The target is a thioesterase from Chlorobium.

Target sequence: MSTEGTRFAISMEVRPEDIDLMGHVNNIVYLRWVQEAAVAHWNTLAPSEERETIVWVVRRHEIDYKRPAFSGDPLKAETWIGNATRFAFDRHTAIINVSSSRILALSRTVWCPIDRKTGRPADVSPAVRDLFSIPA

Starting antibody Fv, with each chain numbered sequentially: VH: EVQLVQSGAEVKKPGSSVKVSCKASGYTFTNYYMNWVRQAPGQGLEWMGEIYPGVGIIFYAQKFQGRVTITADKSTSTAYMELSSLRSEDTAVYYCAREPFDYYSKDALDYWGQGTTVTVSS VL: DIQMTQSPSSLSASVGDRVTITCRISENIYNYFAWYQQKPGKAPKLLIYAADNLEDGVPSRFSGSGSGTDFTLTISSLQPEDFATYYCQHTYKAPLTFGQGTKLEIK

Here is the predicted structure of the unmutated complex.
């Protein structure tokens, strides 16, 4: 049995407003890309019922910055689910420069599923877990 | 101290496969790229690929795509390179080499294994 | 792939000489660039990283310079132990290609 879920990727590009005074992408922007990848992964695979009933909140971000990104760089975010419990899902994300093939940042984000109506922790069904290749 | 200790020399027949190991010690294995570089007799250095063991991201040189498999075992701090469908021109010394992967790190292969000689002959 | 043209391919020099080896790169790699020394039967040894930073334990007679597309390794006064093959490498993007090598021989 695989110890990690199937990987999902999105493409993005550096925008002019993402550049800080040092001429590099602002470190906060990397977290935006991490969240965009997670949202895209969920919206692509999750059934409409779950998308309407579950809201995902972040409990924790851990991110290591490895190389700078510059204006015009073609980027990819590759993301997957690692360990998961009933109410805590470890998501790993690598931000990669497509032209250099080098990793720019690595993150681990703990996501918690919340029922949109009640505001309490929600179960993610076994069927949905299987779609994300999450170990039982 | 940082050490990369590779498996012993191999003699192989054409068409077979070889798997070379590289055991790392003296540093946090999951925080550095591990590279594989080969050198045919009398020739220069040829980069084959790399793995970042912490997250299992792998890049292969296009020349070896489809024949090389690079893996890592985090529990033993050991990287592996397997080359299949061996031919005589694959006779070479195969090196593993560490590449720092930290902000403001060296961007170079700072520690090398001792090398593993692979001879492919019929 | 980034092409790396190392010059000269071989060179003869005497102990005490100043030696310069160059590496020309097909595109801007900023300072993602290293020099290595290799003696027969041994693994390569890192000399210079990030174009001009001396690796710990490497003698100060070695120096690197350049940025972008043109890089130089200089040995200010050759010693007997410096007769070896030298390789440049970029680490800007995969594949992390090496120069062809420069064999430095005793005259």

All structures and effects on binding described here come from computation, not from experiment.

## Variant 1: heavy-chain position 57

The starting design is the first template. Its heavy-chain I57, in CDR-H2, rests against target I103. It seems that I57A, when placed in the template, is unfavorable to predicted binding. Alanine makes no lasting contact, probably because it is too short to reach this hydrophobic neighbor. The template keeps I57.

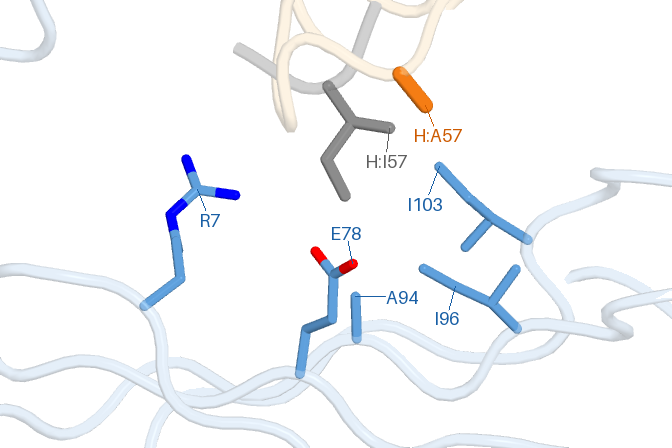
Heavy-chain I57A near target I96 and I103, with the old side chain gray, the new one orange and target residues blue. Dashes in these pictures mark polar contacts in a single prediction; only those that persist from model to model count as bonds in the text.

## Variant 2: two tyrosines

Heavy-chain Y52W and light-chain Y32I replace rings that lie against target L106 and R67, respectively. Set against the template, this variant is a much weaker predicted binder. It has no reliable modelled pose, so crowding by tryptophan and loss of the ring beside the arginine are only possibilities. Both tyrosines stay.

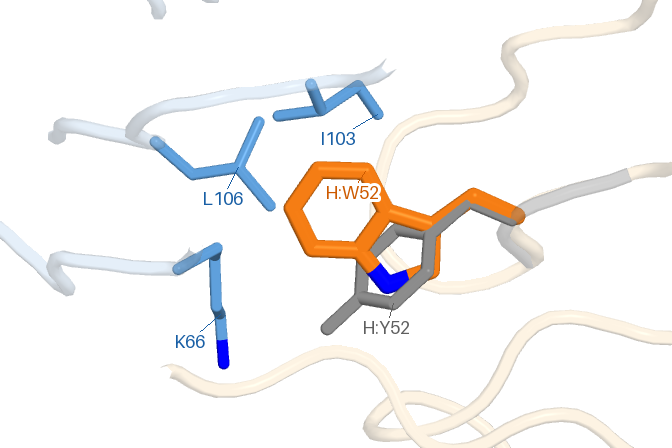
Heavy-chain Y52W, overlaid on the template's pose, with target K66, I103 and L106.

## Variant 3: both CDR3 loops

Heavy-chain F101E is paired with light-chain Y92I. F101 touches target K66, I103 and L106 and hydrogen-bonds to K66 through its backbone, while the Y92 backbone bonds to target R67. It would seem that the pair leaves predicted affinity lower. The pose is uncertain. A charge beside two hydrophobic residues may be costly, but neither change is tested alone, and neither is kept.

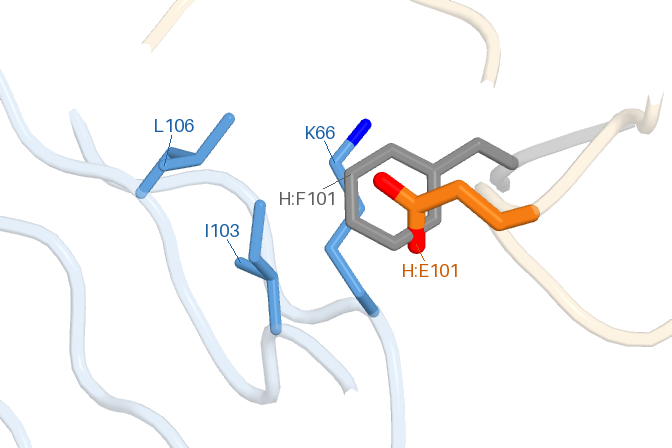
Heavy-chain F101E with target K66, I103 and L106.

## Variant 4: light-chain position 96

Light-chain L96T alters a CDR-L3 leucine that leans on target R102. For this variant, modelled binding probably deteriorates. No dependable pose emerges, although a shorter, more polar side chain might support the arginine less well. L96 remains.

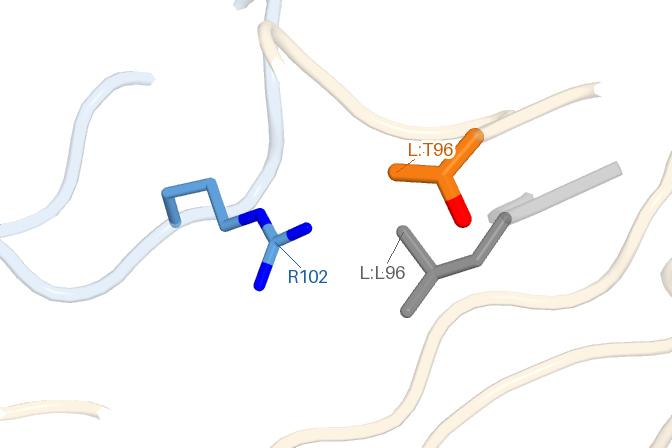
Light-chain L96T beside target R102.

## Variant 5: heavy-chain positions 34 and 55

Heavy-chain M34I changes a residue with no steady target contact. Heavy-chain V55F enlarges one that sits on target W80 and L106 and bonds to target R7 through its backbone. Together they seem inconsequential for predicted binding. F55 preserves those contacts and also reaches target H92 and A94, while I34 makes none. There appears to be room for a ring, but touching more residues need not bring a gain. The template is unchanged.

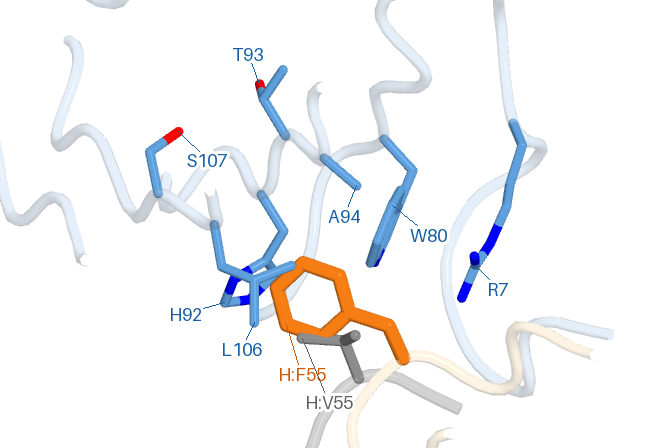
Heavy-chain V55F with target R7, W80, H92, A94 and L106.

## Variant 6: heavy-chain positions 57 and 99

Heavy-chain I57E puts an acid in place of the isoleucine on target I103, and heavy-chain E99D shortens a salt-bridge partner of target R102. This variant is expected to be a weaker binder than the template. Its pose is unresolved. Losing hydrophobic contact would fit the I57A result, but the shorter reach of aspartate could also matter. Both changes are dropped.

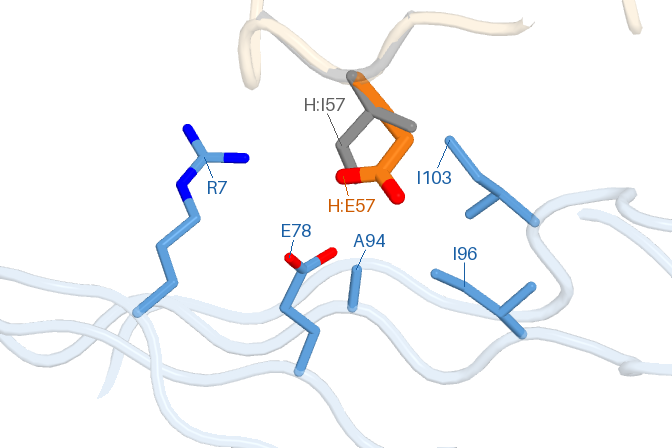
Heavy-chain I57E, overlaid on the template's pose, near target R7, I96 and I103.

## Variant 7: light-chain positions 32 and 93

Light-chain Y32W and K93Y replace residues that contact target R67 and S100, respectively. It would seem that they leave computed affinity much lower. The antibody cannot be placed with confidence; the bulkier side chains may fit poorly against these target loops. The template stands.

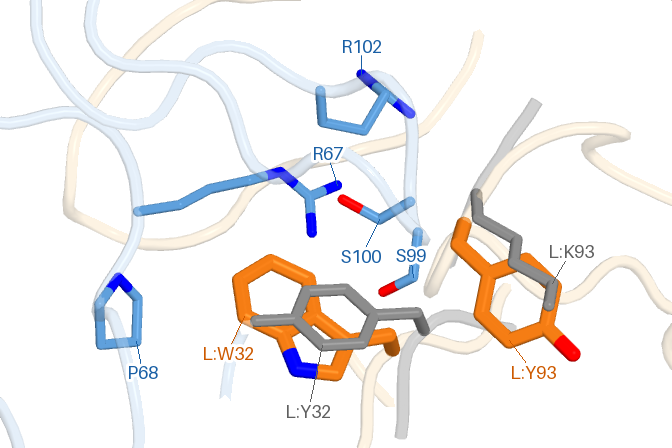
Light-chain K93Y and Y32W with target R67, P68, S100 and R102.

## Variant 8: heavy-chain 101 and light-chain 91

Heavy-chain F101H changes the ring among target K66, I103 and L106. Light-chain T91S trims a residue whose backbone bonds to target R67. For this variant, predicted binding improves.

H101 lies against target K66 and R67 and hydrogen-bonds to the backbone of target I103, which a phenylalanine ring cannot do. S91 preserves its backbone bond. Heavy-chain Y33 gains contact with target R102 and a bond to the target I103 backbone, and heavy-chain Y52 bonds to target K66. The salt bridge from heavy-chain D107 to target R67 and the contact of light-chain L96 with target R102 are lost. The new hydrogen bonds plausibly outweigh these losses, and the variant becomes the template.

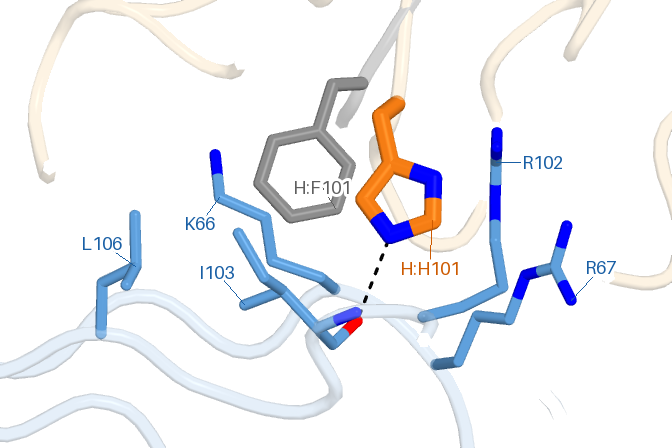
Heavy-chain F101H with target K66, R67, R102, I103 and L106.

## Variant 9: heavy-chain positions 101 and 105

Heavy-chain H101F replaces the histidine bonded to the target I103 backbone, and heavy-chain S105G changes a residue with no steady target contact. In the template, the pair seems unfavorable to modelled binding. F101 touches target K66 and L106 without that bond, and G105 makes no lasting contact. Heavy-chain D107 regains its salt bridge, but heavy-chain Y52 and D102 lose their polar links to target K66. A thinner polar network may be responsible. Neither change is adopted.

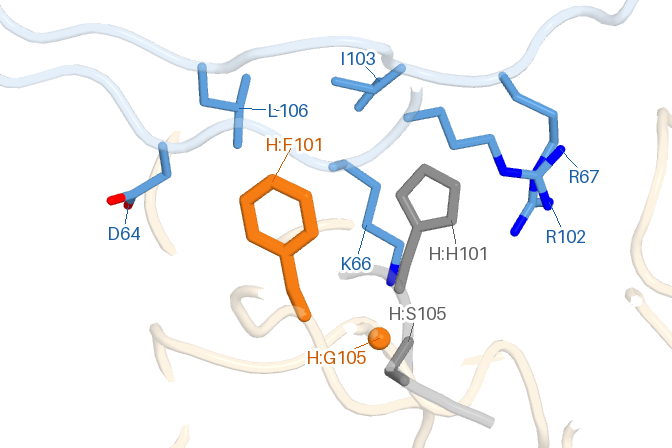
Heavy-chain H101F and S105G with target K66, R67, I103 and L106.

## Variant 10: light-chain position 94

Light-chain A94V enlarges a CDR-L3 residue joined to target S100 by a backbone-to-backbone hydrogen bond. Set against the template, the variant is a stronger predicted binder. Valine retains the bond and adds contact with target S101, probably filling space that alanine leaves open. Elsewhere, heavy-chain Y103 gains a backbone bond with target Y65, and heavy-chain I57 loses touch with target I96. V94 joins the template.

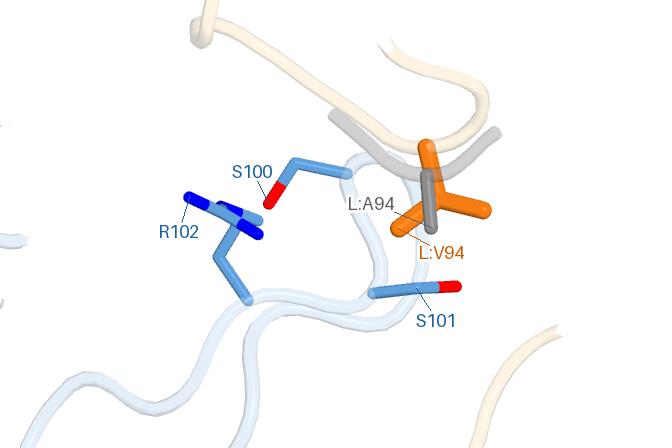
Light-chain A94V with target S100, S101 and R102.

## Variant 11: heavy-chain position 101

Heavy-chain H101F now comes alone, replacing the ring that touches target K66 and R67 and bonds to target I103. It would seem to leave predicted affinity lower. F101 contacts target K66 and I103 and bonds to K66 through its backbone, but the hydrogen bond to I103 disappears, as does that between heavy-chain Y52 and target K66. This single change supports the inference that histidine's polar ring matters. H101 stays.

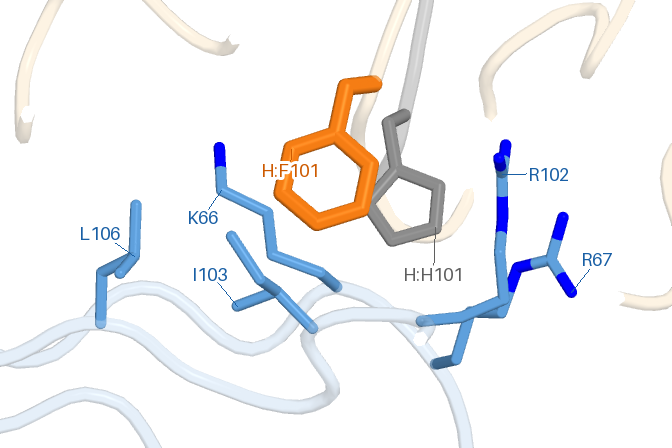
Heavy-chain H101F with target K66, R67, I103 and L106.

## Variant 12: heavy-chain 102 and light-chain 91

Heavy-chain D102P replaces a residue that only grazes target Y65 and K66 in this template. Light-chain S91T restores the original residue at a backbone contact with target R67. For this variant, predicted binding deteriorates sharply, and no trustworthy pose is found. Since the starting design accommodates T91, suspicion falls on proline, which could distort CDR-H3, though the effects are not separated. Both are discarded.

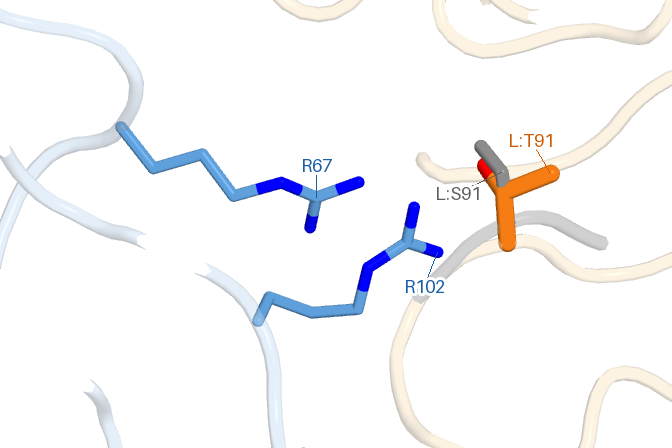
Light-chain S91T with target R67 and R102.

## Variant 13: heavy-chain position 50

Heavy-chain E50D shortens the CDR-H2 acid that pairs with target R102. It seems unfavorable to computed binding. The salt bridge survives, but its surroundings shift. Heavy-chain Y33, Y52 and H101 give up contacts with target I103, K66 and R67, respectively, while heavy-chain Y33, I57 and H101 gain others with target S101, I96 and R102. The shorter acid may maintain its bridge at the expense of the wider fit. E50 is retained.

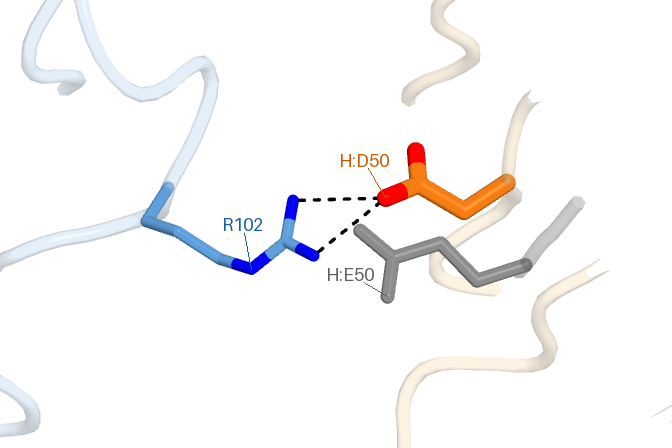
Heavy-chain E50D beside target R102.

## Variant 14: around target R67

Heavy-chain D107W comes with light-chain Y32Q and Y92L. In the template, D107 just brushes target R67, Y32 lies against it, and Y92 bonds to it through the backbone. The variant is predicted to be a far weaker binder.

W107 contacts target R67 and P68 and bonds to the target K66 backbone, and Q32 bonds to target R67, but L92 loses its backbone bond. Other polar contacts appear, while heavy-chain Y33 stops resting on target R102 and I103. The new bonds apparently cannot make up for the disturbed packing. No single change can be blamed, and none is kept.

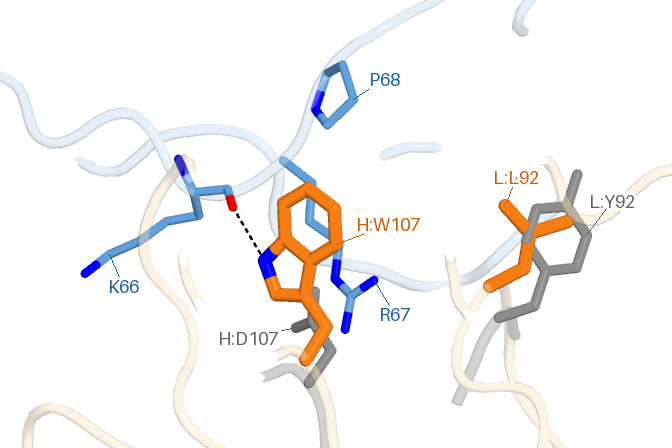
Heavy-chain D107W and light-chain Y92L with target K66, R67 and P68.

## Variant 15: CDR-H2 and CDR-L3

Heavy-chain V55I and F59Y are combined with light-chain Y92M. V55 contacts target R7, W80 and L106, F59 rests on target S101, and the Y92 backbone bonds to target R67. It would seem that these changes leave predicted affinity about where it was. All three positions preserve their contacts, although heavy-chain Y52 loses its bond to target K66. The heavy-chain changes are conservative, and a backbone bond need not depend on one particular side chain. The template stays as it is.

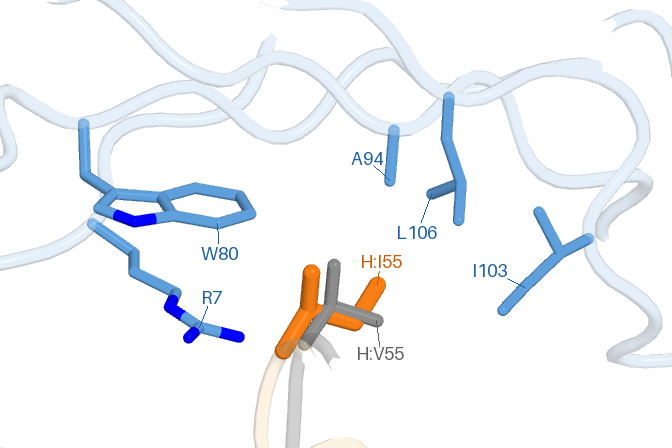
Heavy-chain V55I with target R7, W80 and L106.

## Variant 16: heavy-chain positions 56, 103 and 105

The heavy-chain changes are G56N, Y103L and S105G. G56 grazes target R7, and S105 has no steady contact. Y103 lies along target Y65, K66, R67 and P68, with backbone bonds to the first two. For this variant, modelled binding improves. L103 still touches target Y65, K66 and R67 and keeps the bond to K66, while N56 and G105 add no contacts. The contacts do not explain the gain, though leucine and glycine might let CDR-H3 settle more comfortably. All three changes are carried forward.

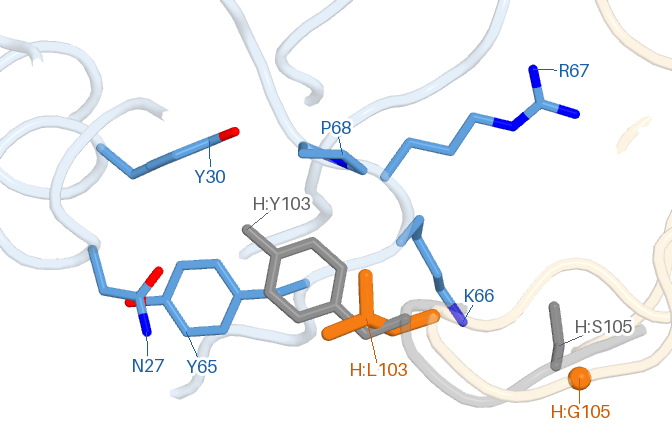
Heavy-chain Y103L and S105G with target Y65, K66, R67 and P68.

## The resulting design

Variant 16 is the best overall, carrying heavy-chain G56N, F101H, Y103L and S105G and light-chain T91S and A94V. It is predicted to bind far better than the starting design, and its interface is modelled with moderate confidence.

Final sequence: VH: EVQLVQSGAEVKKPGSSVKVSCKASGYTFTNYYMNWVRQAPGQGLEWMGEIYPGVNIIFYAQKFQGRVTITADKSTSTAYMELSSLRSEDTAVYYCAREPHDLYGKDALDYWGQGTTVTVSS VL: DIQMTQSPSSLSASVGDRVTITCRISENIYNYFAWYQQKPGKAPKLLIYAADNLEDGVPSRFSGSGSGTDFTLTISSLQPEDFATYYCQHSYKVPLTFGQGTKLEIK

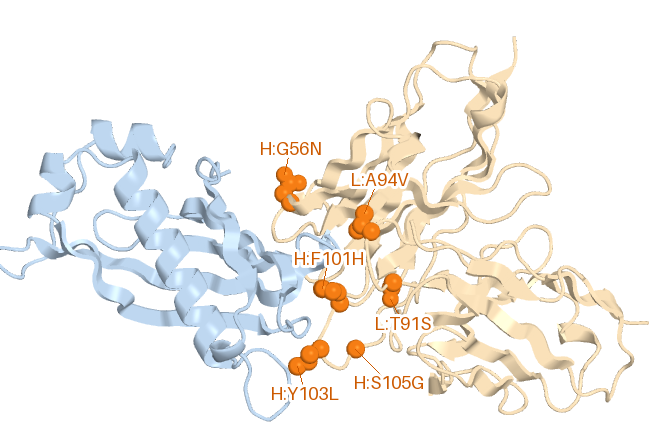
The final complex, with the target pale blue, the antibody pale orange and side chains that differ from the start as orange spheres.

The predictions favor acidic partners for the target's basic residues: heavy-chain E50 and E99 for R102, heavy-chain D102 for K66, and heavy-chain D107 for R67. Length matters as well as charge, with glutamate preferred at heavy-chain 50. At heavy-chain 101 they favor histidine, a ring that can bond to the target I103 backbone.

The target's hydrophobic patch of W80, I103 and L106 is covered by heavy-chain Y33, Y52, V55 and I57, and position 55 appears to tolerate larger nonpolar side chains. Heavy-chain L103 lies along target Y65 to R67. Light-chain Y32 and the backbones of light-chain 91 and 92 hold target R67, while a compact valine at light-chain 94 suits target S100 and S101.

The predictions argue against shrinking heavy-chain I57 or light-chain L96, or returning heavy-chain 101 to phenylalanine. On evidence from combined changes only, they also discourage replacing light-chain Y32, putting proline at heavy-chain 102, and placing acids against the hydrophobic patch.